Reading Substitutions in a Minibinder Designed Against CGI-121

Target, the kinase binding protein CGI-121 from Methanotrichaceae: MSDLRLLFGRPKIKGKEQFLAALRRAQEDRQSVIQAMDASLVVGESHAAFAAEKAVRAFSERRNVAKDLGLEILRYASGQRQIERALTMGVSEATERVALIVLGTLPDISEIVEVDGEGPRWSEAAVREAFDIGDAEIEAAGEERIPDLVLERIALIDAYR

Starting binder, a 90-residue minibinder: MEKKLSEEDVEDILDVLFRTAKKYIEKLDEFLPSSSGNGNGSKKVVKYEIAMKKLAKRFEYVMEIAGIADDRLEELEAEFAEKIEELKKR

The predicted pose of the binder on its target:
Amino acid sequence: MSDLRLLFGRPKIKGKEQFLAALRRAQEDRQSVIQAMDASLVVGESHAAFAAEKAVRAFSERRNVAKDLGLEILRYASGQRQIERALTMGVSEATERVALIVLGTLPDISEIVEVDGEGPRWSEAAVREAFDIGDAEIEAAGEERIPDLVLERIALIDAYR
Amino acid sequence: MEKKLSEEDVEDILDVLFRTAKKYIEKLDEFLPSSSGNGNGSKKVVKYEIAMKKLAKRFEYVMEIAGIADDRLEELEAEFAEKIEELKKR
């Protein structure tokens, strides 16, 4: 996954649909993949990388659930088996900071996202709710290892019916 | 369409679960020296037991659907059980 990047920033386009349409147009020009997600749910570069690896593998094995690679990345990055549920965990009208998972050449997105150059700033409450991480697991693993528990959930997506 | 786990997916899942189990044991070891065998420790012990039980069920499920045997977790479960038993006797 040599072309993977994880970027964070503030959306510059009002309205979820208009924002996502602009990102889609930008990636079509450069044949890149840009998948947006609410930054509060992204726990680090390993999270993005693992999700992208799983999505690429699913496509290569023709067992992808989503019809495009970006949405498949969102599915794994959100810990969801179903696209409809993954979309509820993507960008929303309330999203103040986005995470962009980028494969390939990064197009000019300066009019779409104000990239901030800062790292992950996820919400423990949001992550625990989204990935169904309970008190017992956190006690046994430690709060500092919540990102590893997220990776566990992503690894298990394809094992459940 | 059939939903099959690739060999690579199975390895990823079992490796992640195994590493998590190791961390549960490491965290338990950090707890053991500070425990004086009083009642406050018993609530943490229950949480460790719940976490390991959930992990073991996931490990067993993955082995079942993949049709494989992997005994790495058995040794860790035995070590975990010994440490838990020690705490319960205090």
């Amino acid at each position: 996954m040599s072309d993977l990047r994880l970027l964070f920033g503030r959306p510059k386009i009002k309205g979820k649909e208009q924002f996502l349409a602009a990102l889609r147009r930008a990636q079509e020009d450069r044949q890149s993949v840009i998948q947006a997600m609410d930054a509060s749910l992204v726990v680090g570069e390993s999270h993005a990388a693992f999700a992208a690896e799983k999505a690429v593998r699913a496509f290569s094995e023709r067992r992808n659930v989503a019809k495009d690679l970006g949405l498949e990345i969102l599915r794994y990055a959100s810990g969801q088996r179903q696209i409809e549920r993954a979309l509820t965990m993507g960008v929303s009208e309330a999203t103040e900071r986005v995470a962009l998972i980028v494969l390939g050449t990064l197009p000019d997105i300066s009019e779409i996202v104000e990239v901030d150059g800062e790292g992950p700033r996820w919400s423990e409450a949001a992550v625990r709710e989204a990935f169904d991480i309970g008190d017992a697991e956190i006690e046994a693993a430690g709060e500092e290892r919540i990102p590893d528990l997220v990776l566990e959930r992503i690894a298990l997506i394809d094992a459940y019916r | 369409m059939e939903k099959k786990l690739s060999e690579e997916d199975v390895e990823d899942i079992l490796d992640v679960l195994f590493r998590t189990a190791k961390k549960y044991i490491e965290k338990l070891d950090e707890f053991l020296p500070s425990s004086s065998g009083n009642g406050n420790g018993s609530k943490k012990v229950v949480k460790y037991e719940i976490a390991m039980k959930k992990l073991a069920k996931r490990f067993e499920y993955v082995m079942e659907i993949a049709g494989i045997a992997d005994d790495r977790l058995e040794e860790l479960e035995a070590e975990f059980a010994e440490k838990i038993e020690e705490l319960k006797k205090r």

The site is mostly helical. The binder's first two helices lie against a target stretch from Ala136 to Tyr160, which mixes small nonpolar side chains with charged ones, and the first helix also reaches the target's Phe50, Lys54, Arg57 and Arg63. All structures and binding effects here are computed, not measured, and may be mistaken.

Each mutant is compared with the baseline, the best design so far, which is initially the starting binder. Substitutions are always in the binder.

Q: Binder Glu8 forms a salt bridge with the target's Arg57, and binder Lys47 rests on its Ala136 and Glu139. What does Glu8Tyr/Lys47Asn do?

A: The pair is computed to be unfavorable, so the baseline stays. Tyr8 packs against Arg57 and hydrogen-bonds to it, while Asn47 keeps the lysine's partners. Trading a charge pair for a neutral contact may be the cost, though the shorter, polar Asn47 could also contribute.

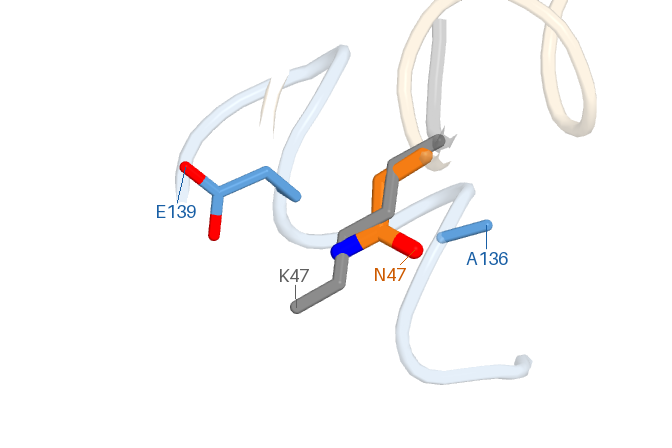
Lys47Asn beside target Ala136 and Glu139, with the old side chain gray, the new one orange and target residues blue. The close-ups each come from a single predicted structure, whose polar contacts are dashed; a bond that most other predictions lack is treated as absent in the text.

Q: On the second helix, Ala51 touches target Glu137, Arg58 pairs with Glu137 and Glu152 and lies on Leu156, and Tyr61 meets Tyr160 and hydrogen-bonds to the Ala159 backbone. How does Ala51Glu/Arg58Gly/Tyr61Phe fare?

A: It is predicted to be severely damaging, and no reliable bound arrangement emerges. Glycine removes the arginine's salt bridges and tends to weaken helices, while Glu51 would put a negative charge beside Glu137. Either could explain the loss.

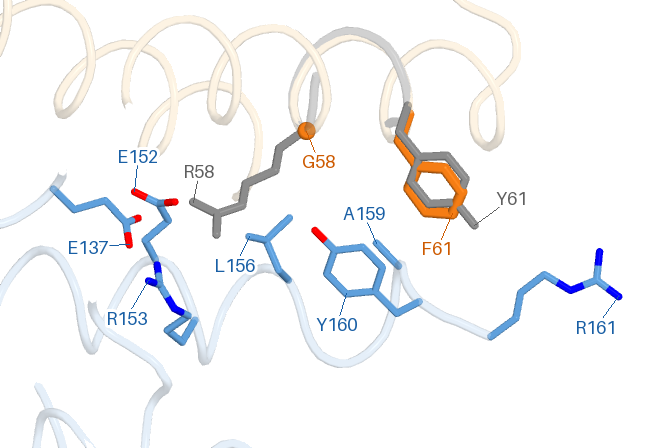
Arg58Gly and Tyr61Phe overlaid on the baseline's pose, near target Glu137, Glu152, Leu156, Ala159 and Tyr160.

Q: Tyr48 lies against target Ala140, and Arg58 bridges Glu137 and Glu152. What follows from Tyr48Trp/Arg58Trp?

A: The result is computed to be strongly unfavorable, with the binder's placement left uncertain. Tryptophan cannot supply a positive charge to the glutamates, and the bulky rings may crowd the interface at either position.

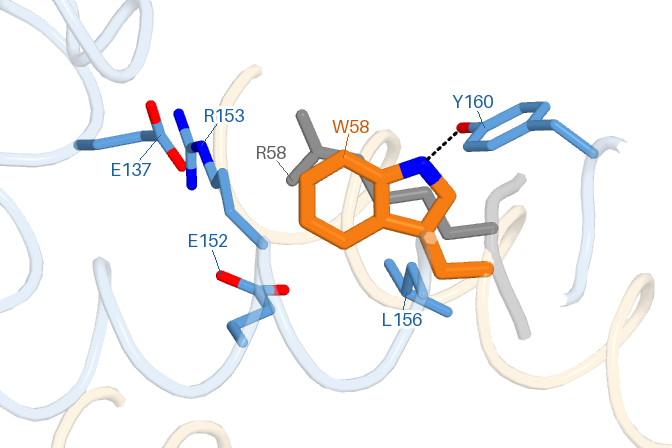
Arg58Trp among target Glu137, Glu152, Arg153, Leu156 and Tyr160.

Q: Lys23 sits against the like-charged target Arg145, Lys47 against Ala136 and Glu139, and Tyr48 against Ala140. What is the effect of Lys23Leu/Lys47Leu/Tyr48Phe?

A: This mutant is predicted to be advantageous and becomes the baseline. Leu23 packs against Arg145 and Asp148, and Leu47 and Phe48 keep their predecessors' partners, although binder Ile13 loses touch with Leu156. Relief of repulsion at Arg145 and a more nonpolar surface over the target's alanines are plausible reasons, but no single substitution can be credited.

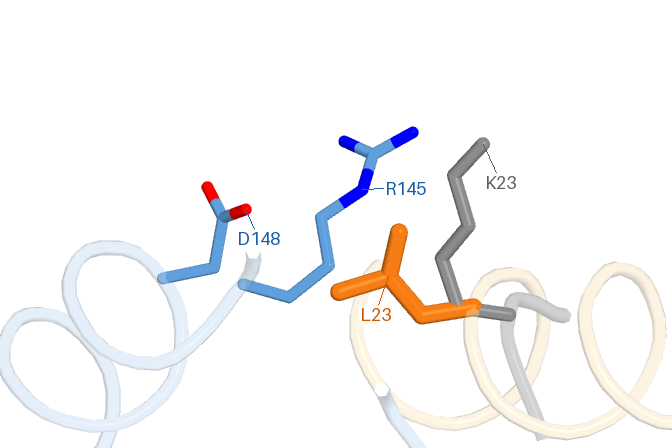
Lys23Leu with target Arg145 and Asp148.

Q: Val16 contacts target Glu152 and Ala155, Tyr24 covers Ala140 and Ala141, and Ala51 meets Ala136 and Glu137. How does Val16Asn/Tyr24His/Ala51Ile compare?

A: It is predicted to be highly damaging, and the model cannot settle on a complex. Asparagine and histidine bring more polar groups to packing positions, and isoleucine may be too large for the alanine's space. Their effects cannot be separated.

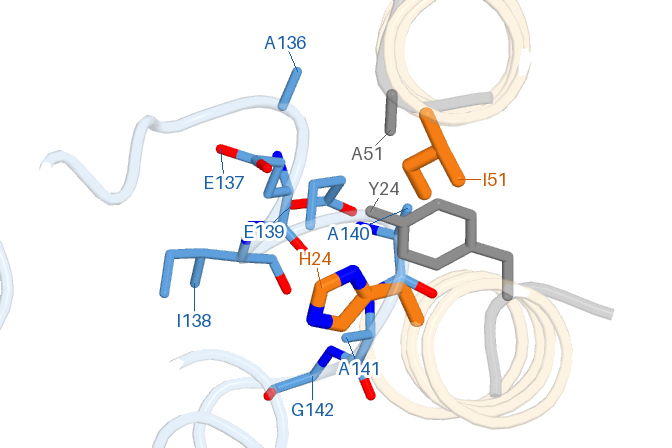
Tyr24His and Ala51Ile overlaid on the baseline's pose, along target Ala136 through Gly142.

Q: Tyr24 covers the target's Ala140 and Ala141, Lys27 touches Ala140 and pairs with Glu144, and Lys44 pairs with Glu139. What happens with Tyr24Arg/Lys27Met/Lys44Tyr?

A: The combination is computed to be very unfavorable and yields no dependable binding geometry. Both lysines' salt bridges become impossible, and a flexible, charged arginine is probably a poor replacement for a ring lying on alanines.

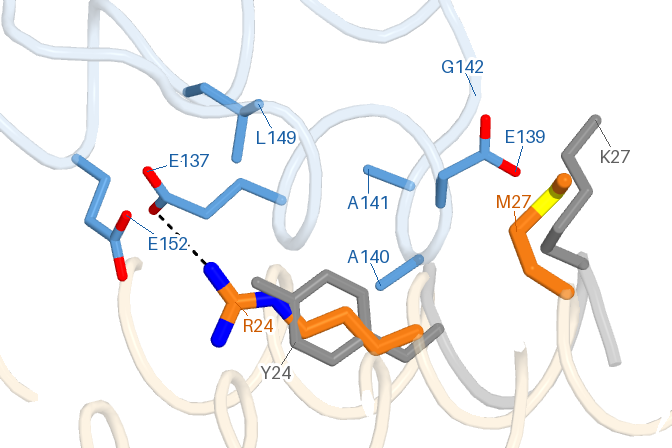
Tyr24Arg and Lys27Met near target Glu139, Ala140, Ala141 and Gly142.

Q: Glu26 forms a salt bridge with target Arg145, while Phe80, on the binder's third helix, has no lasting target contact. What does Glu26Asp/Phe80Asn do?

A: These substitutions are predicted to be damaging. Neither new residue holds a target contact, and farther away binder Asp9, Asp12 and Ile13 let go of target Lys54, Phe50 and Ala155, respectively. The shorter aspartate may fall short of Arg145, or losing the phenylalanine may loosen the binder's own fold.

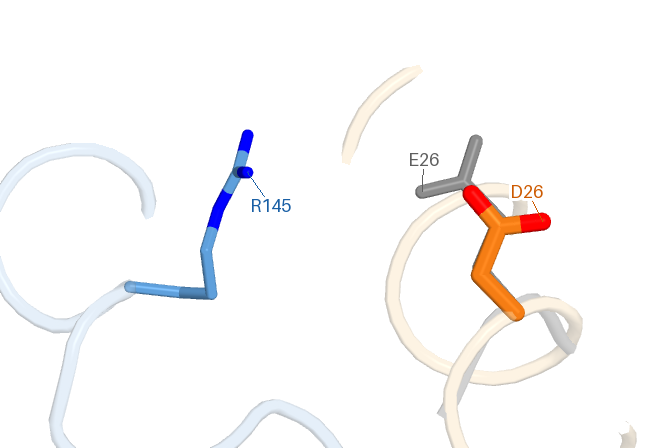
Glu26Asp and target Arg145.

Q: Glu8 pairs with target Arg57 but also lies near the like-charged Glu61, and Tyr24 packs against Ala140 and Ala141. Where does Glu8Tyr/Tyr24Lys lead?

A: The change is computed to be strongly unfavorable. Tyr8 touches Arg57 without a salt bridge, and Lys24 reaches only Ala140, although Lys27 now meets Ala141. The earlier mutant containing Glu8Tyr lost less, which suggests that removing the ring at position 24 accounts for much of this drop.

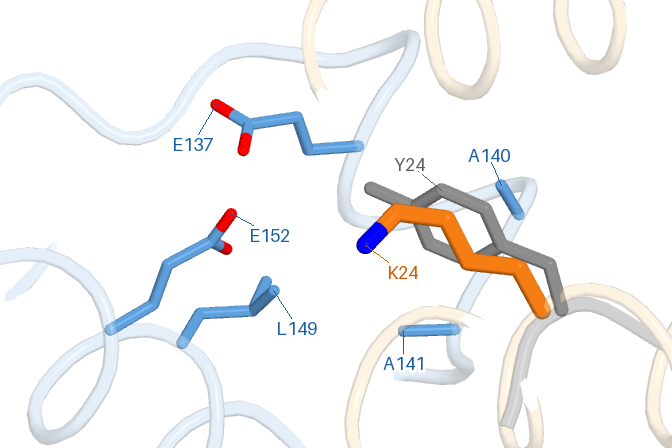
Tyr24Lys with target Glu137, Ala140, Ala141, Leu149 and Glu152.

Q: Lys4, in the binder's opening loop, makes no persistent target contact, and Thr20 hydrogen-bonds to target Glu152. How does Lys4Asn/Thr20Ile fare?

A: It is computed to be favorable and becomes the baseline. Ile20 packs against Leu149 and Glu152, while Asn4 only grazes Arg63 and Arg161. Binder Lys54 gains a salt bridge to Glu137, close to the like-charged Arg153, as Ala51 loses contact with that glutamate. Nonpolar packing on Leu149 plausibly outweighs the lost hydrogen bond, though Thr20Ile is not tested alone.

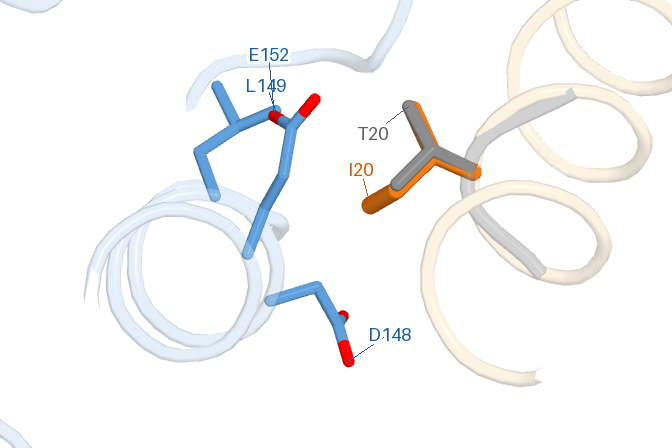
Thr20Ile beside target Asp148, Leu149 and Glu152.

Q: Arg58 pairs with target Glu137 and Glu152, and Tyr61 packs against Ala159 and Tyr160 while hydrogen-bonding to the Ala159 backbone. What comes of Arg58Lys/Tyr61Phe?

A: Both together are predicted to be tolerated, with no clear change, so the baseline stands. Lys58 keeps the Glu152 salt bridge and contact with Leu156, but neither it nor binder Lys54 now pairs with Glu137. Phe61 preserves the ring packing. A positive charge and a ring appear sufficient here, making Tyr61Phe an unlikely cause of the earlier loss with Ala51Glu and Arg58Gly.

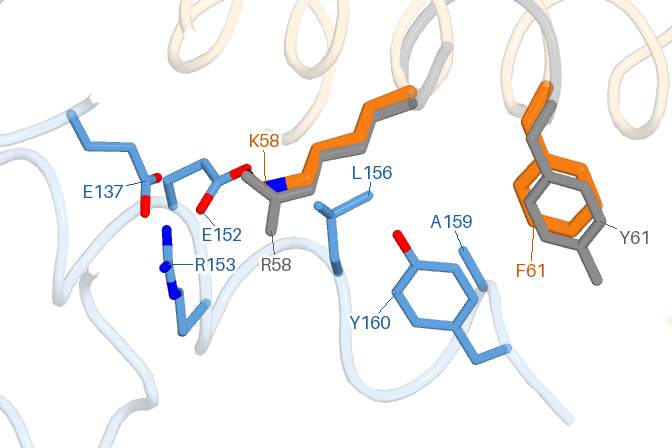
Arg58Lys and Tyr61Phe with target Glu137, Glu152, Leu156, Ala159 and Tyr160.

Q: In this baseline Glu26 only brushes target Arg145, and Glu60 has no stable target partner. What about Glu26Asp/Glu60Asp?

A: The mutant is computed to be neutral and is not carried forward. Neither aspartate engages the target, and binder Arg19 loses its salt bridge to Asp148. This casts suspicion on Phe80Asn in the earlier Glu26Asp mutant, although that baseline had a firmer contact at position 26.

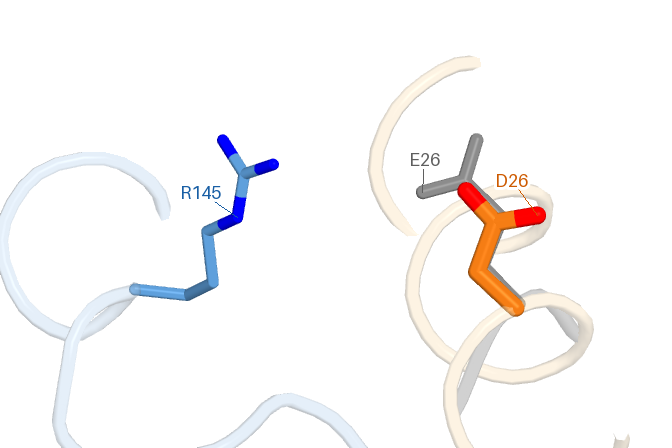
Glu26Asp shown with target Arg145.

Q: Val16 rests on target Glu152 and Ala155, and Tyr61 on Ala159 and Tyr160, with its hydrogen bond to the backbone. How does Val16Ala/Tyr61Phe perform?

A: It is predicted to be tolerated, leaving the baseline in place. Ala16 touches only Glu152, Phe61 packs as the tyrosine did, and binder Lys54 no longer packs against Glu137. The hydroxyl again seems dispensable, and alanine's preference for helices may offset its smaller contact surface.

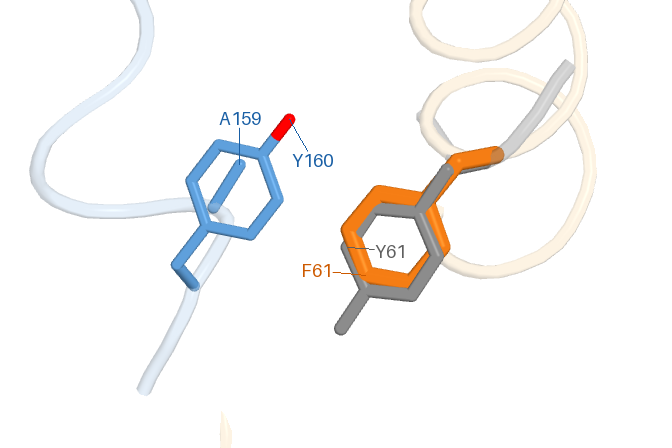
Tyr61Phe against target Ala159 and Tyr160.

Q: Tyr24 lies over target Ala140 and Ala141, while Leu55 makes only a glancing contact with Glu152. What is the result of Tyr24Asn/Leu55Asp?

A: The pair is predicted to be severely damaging, and no convincing complex forms in the model. Asparagine is probably too small and polar to cover the alanines. Asp55 may add repulsion near Glu152 or disturb packing within the binder.

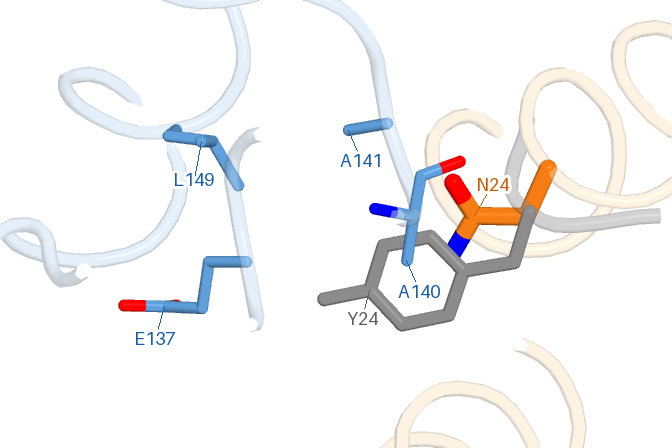
Tyr24Asn near target Glu137, Ala140, Ala141 and Leu149.

Q: Leu23 packs against target Arg145 and Asp148, Lys27 touches Ala140 and pairs with Glu144, and Leu55 skims Glu152. How does Leu23Lys/Lys27Phe/Leu55His compare?

A: It is computed to be highly unfavorable, with no trustworthy placement on the target. Lys23 returns a positive charge to the vicinity of Arg145, Phe27 cannot form a salt bridge, and His55 replaces a nonpolar side chain. The starting binder docks with Lys23, so that reversal alone seems unlikely to explain the loss.

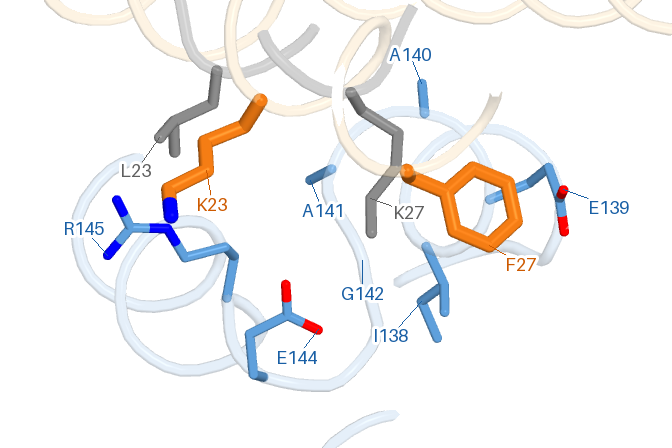
Lys27Phe and Leu23Lys overlaid on the baseline's pose, near target Ala140, Ala141, Glu144 and Arg145.

Q: Val16 contacts target Glu152 and Ala155, and Lys27 contacts Ala140 and Glu144. What does Val16Ala/Lys27Arg do?

A: The substitutions are predicted to be tolerated but bring no clear gain, so the baseline remains. Ala16 again keeps only Glu152. Arg27 gives up the Glu144 salt bridge, instead hydrogen-bonding to the Glu139 backbone and lying along Ala140, Ala141 and Gly142. These new contacts may compensate for the lost charge pair.

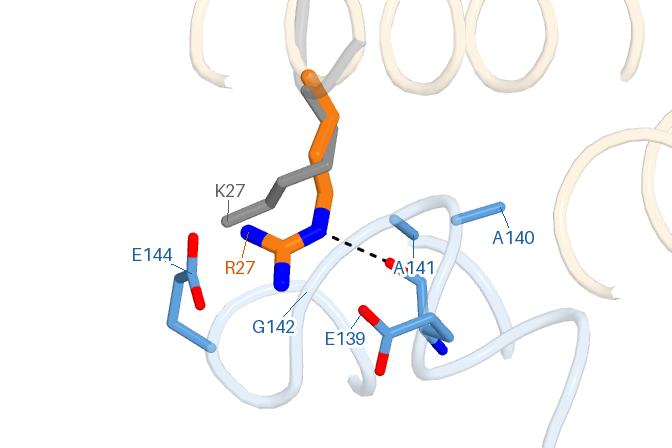
Lys27Arg with target Glu139, Ala140, Ala141, Gly142 and Glu144.

Q: Glu8 pairs with target Arg57 near Glu61, Arg58 pairs with Glu137 and Glu152, and Ile65 touches Ala159. What follows from Glu8Gly/Arg58Lys/Ile65Val?

A: The net effect is computed to be neutral, and the baseline is kept. Gly8 hydrogen-bonds to Arg57 through its backbone, Lys58 retains Glu152, and Val65 has no steady target contact. Binder Lys54 again parts from Glu137. The Glu8 salt bridge thus seems expendable, so the losses with Glu8Tyr may reflect tyrosine's bulk or the accompanying substitutions.

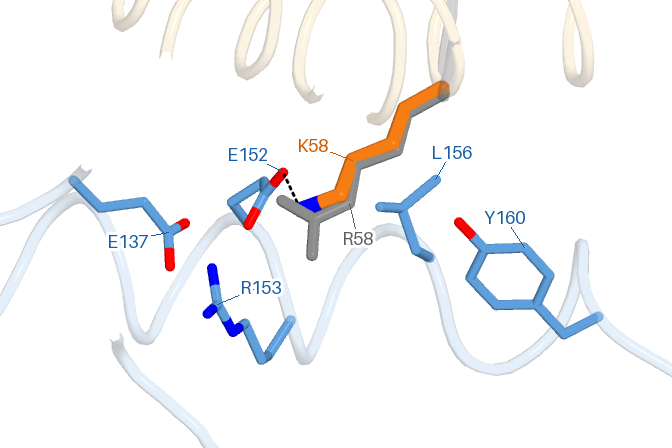
Arg58Lys among target Glu137, Glu152, Arg153, Leu156 and Tyr160.

Q: Leu5 packs against target Asp158 and Ala159, Leu47 against Ala136 and Glu139, and Phe48 against Ala140. How does Leu5Ile/Leu47Phe/Phe48Tyr fare?

A: It is predicted to be tolerated and does not displace the baseline. Ile5 keeps only Ala159, while Phe47 and Tyr48 retain the same partners. Elsewhere, binder Asp12 gains a salt bridge to target Lys54, while Lys27 loses its own to Glu144 and Tyr61 loses its hydrogen bond. Restoring Tyr48 at no net cost hints that the leucines mattered more in Lys23Leu/Lys47Leu/Tyr48Phe.

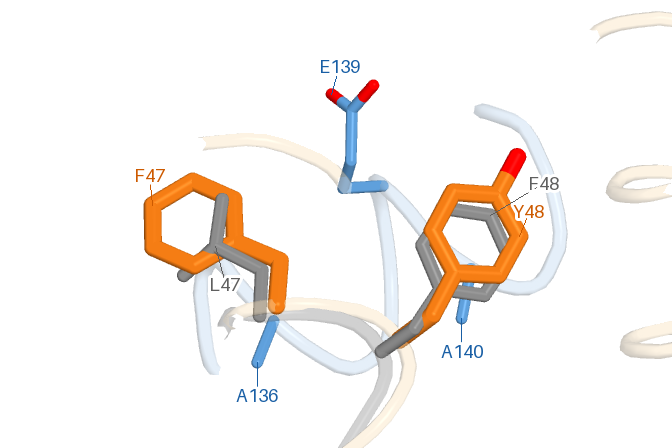
Leu47Phe and Phe48Tyr beside target Ala136, Glu139 and Ala140.

The best design overall carries Lys4Asn/Thr20Ile/Lys23Leu/Lys47Leu/Tyr48Phe. It is computed to be far more favorable than the starting binder, and its interface is modelled with confidence.

Final sequence: MEKNLSEEDVEDILDVLFRIAKLYIEKLDEFLPSSSGNGNGSKKVVLFEIAMKKLAKRFEYVMEIAGIADDRLEELEAEFAEKIEELKKR

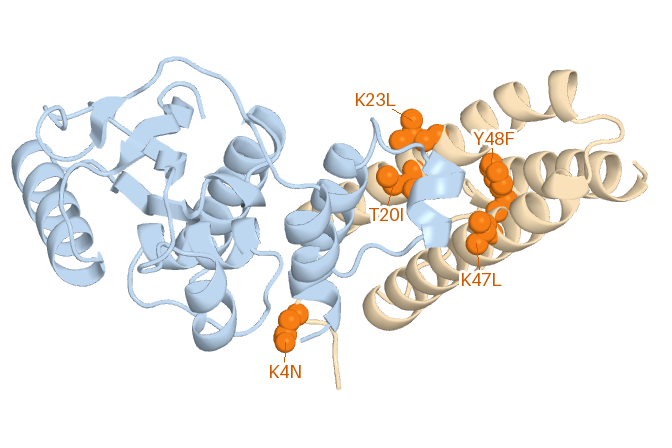
The final complex, with the target pale blue, the binder pale orange and side chains that differ from the start as orange spheres.

For this target, the predictions favor nonpolar packing bordered by complementary charges. The favored packing residues are Ile20 on target Leu149, Leu23 against Arg145 and Asp148, leucine or phenylalanine at 47 on Ala136, and Tyr24 over Ala140 and Ala141. Phenylalanine or tyrosine serves at 48 and 61, and valine or alanine at 16.

Among the charges, the predictions favor lysine or arginine at 58, facing target Glu152, and at 27, near Ala140 and Glu144. Binder Asp9 and Asp12 complement the basic patch around target Arg57, though neither is varied. Positions 8, 26, 60 and 65 appear more forgiving.

The computed losses argue against replacing Tyr24 with a charged or smaller polar residue, removing the positive charge at 27 or 58, enlarging Ala51, or putting polar residues in place of Leu55 and Phe80. Every mutant combines substitutions, so these position-by-position preferences remain inferences.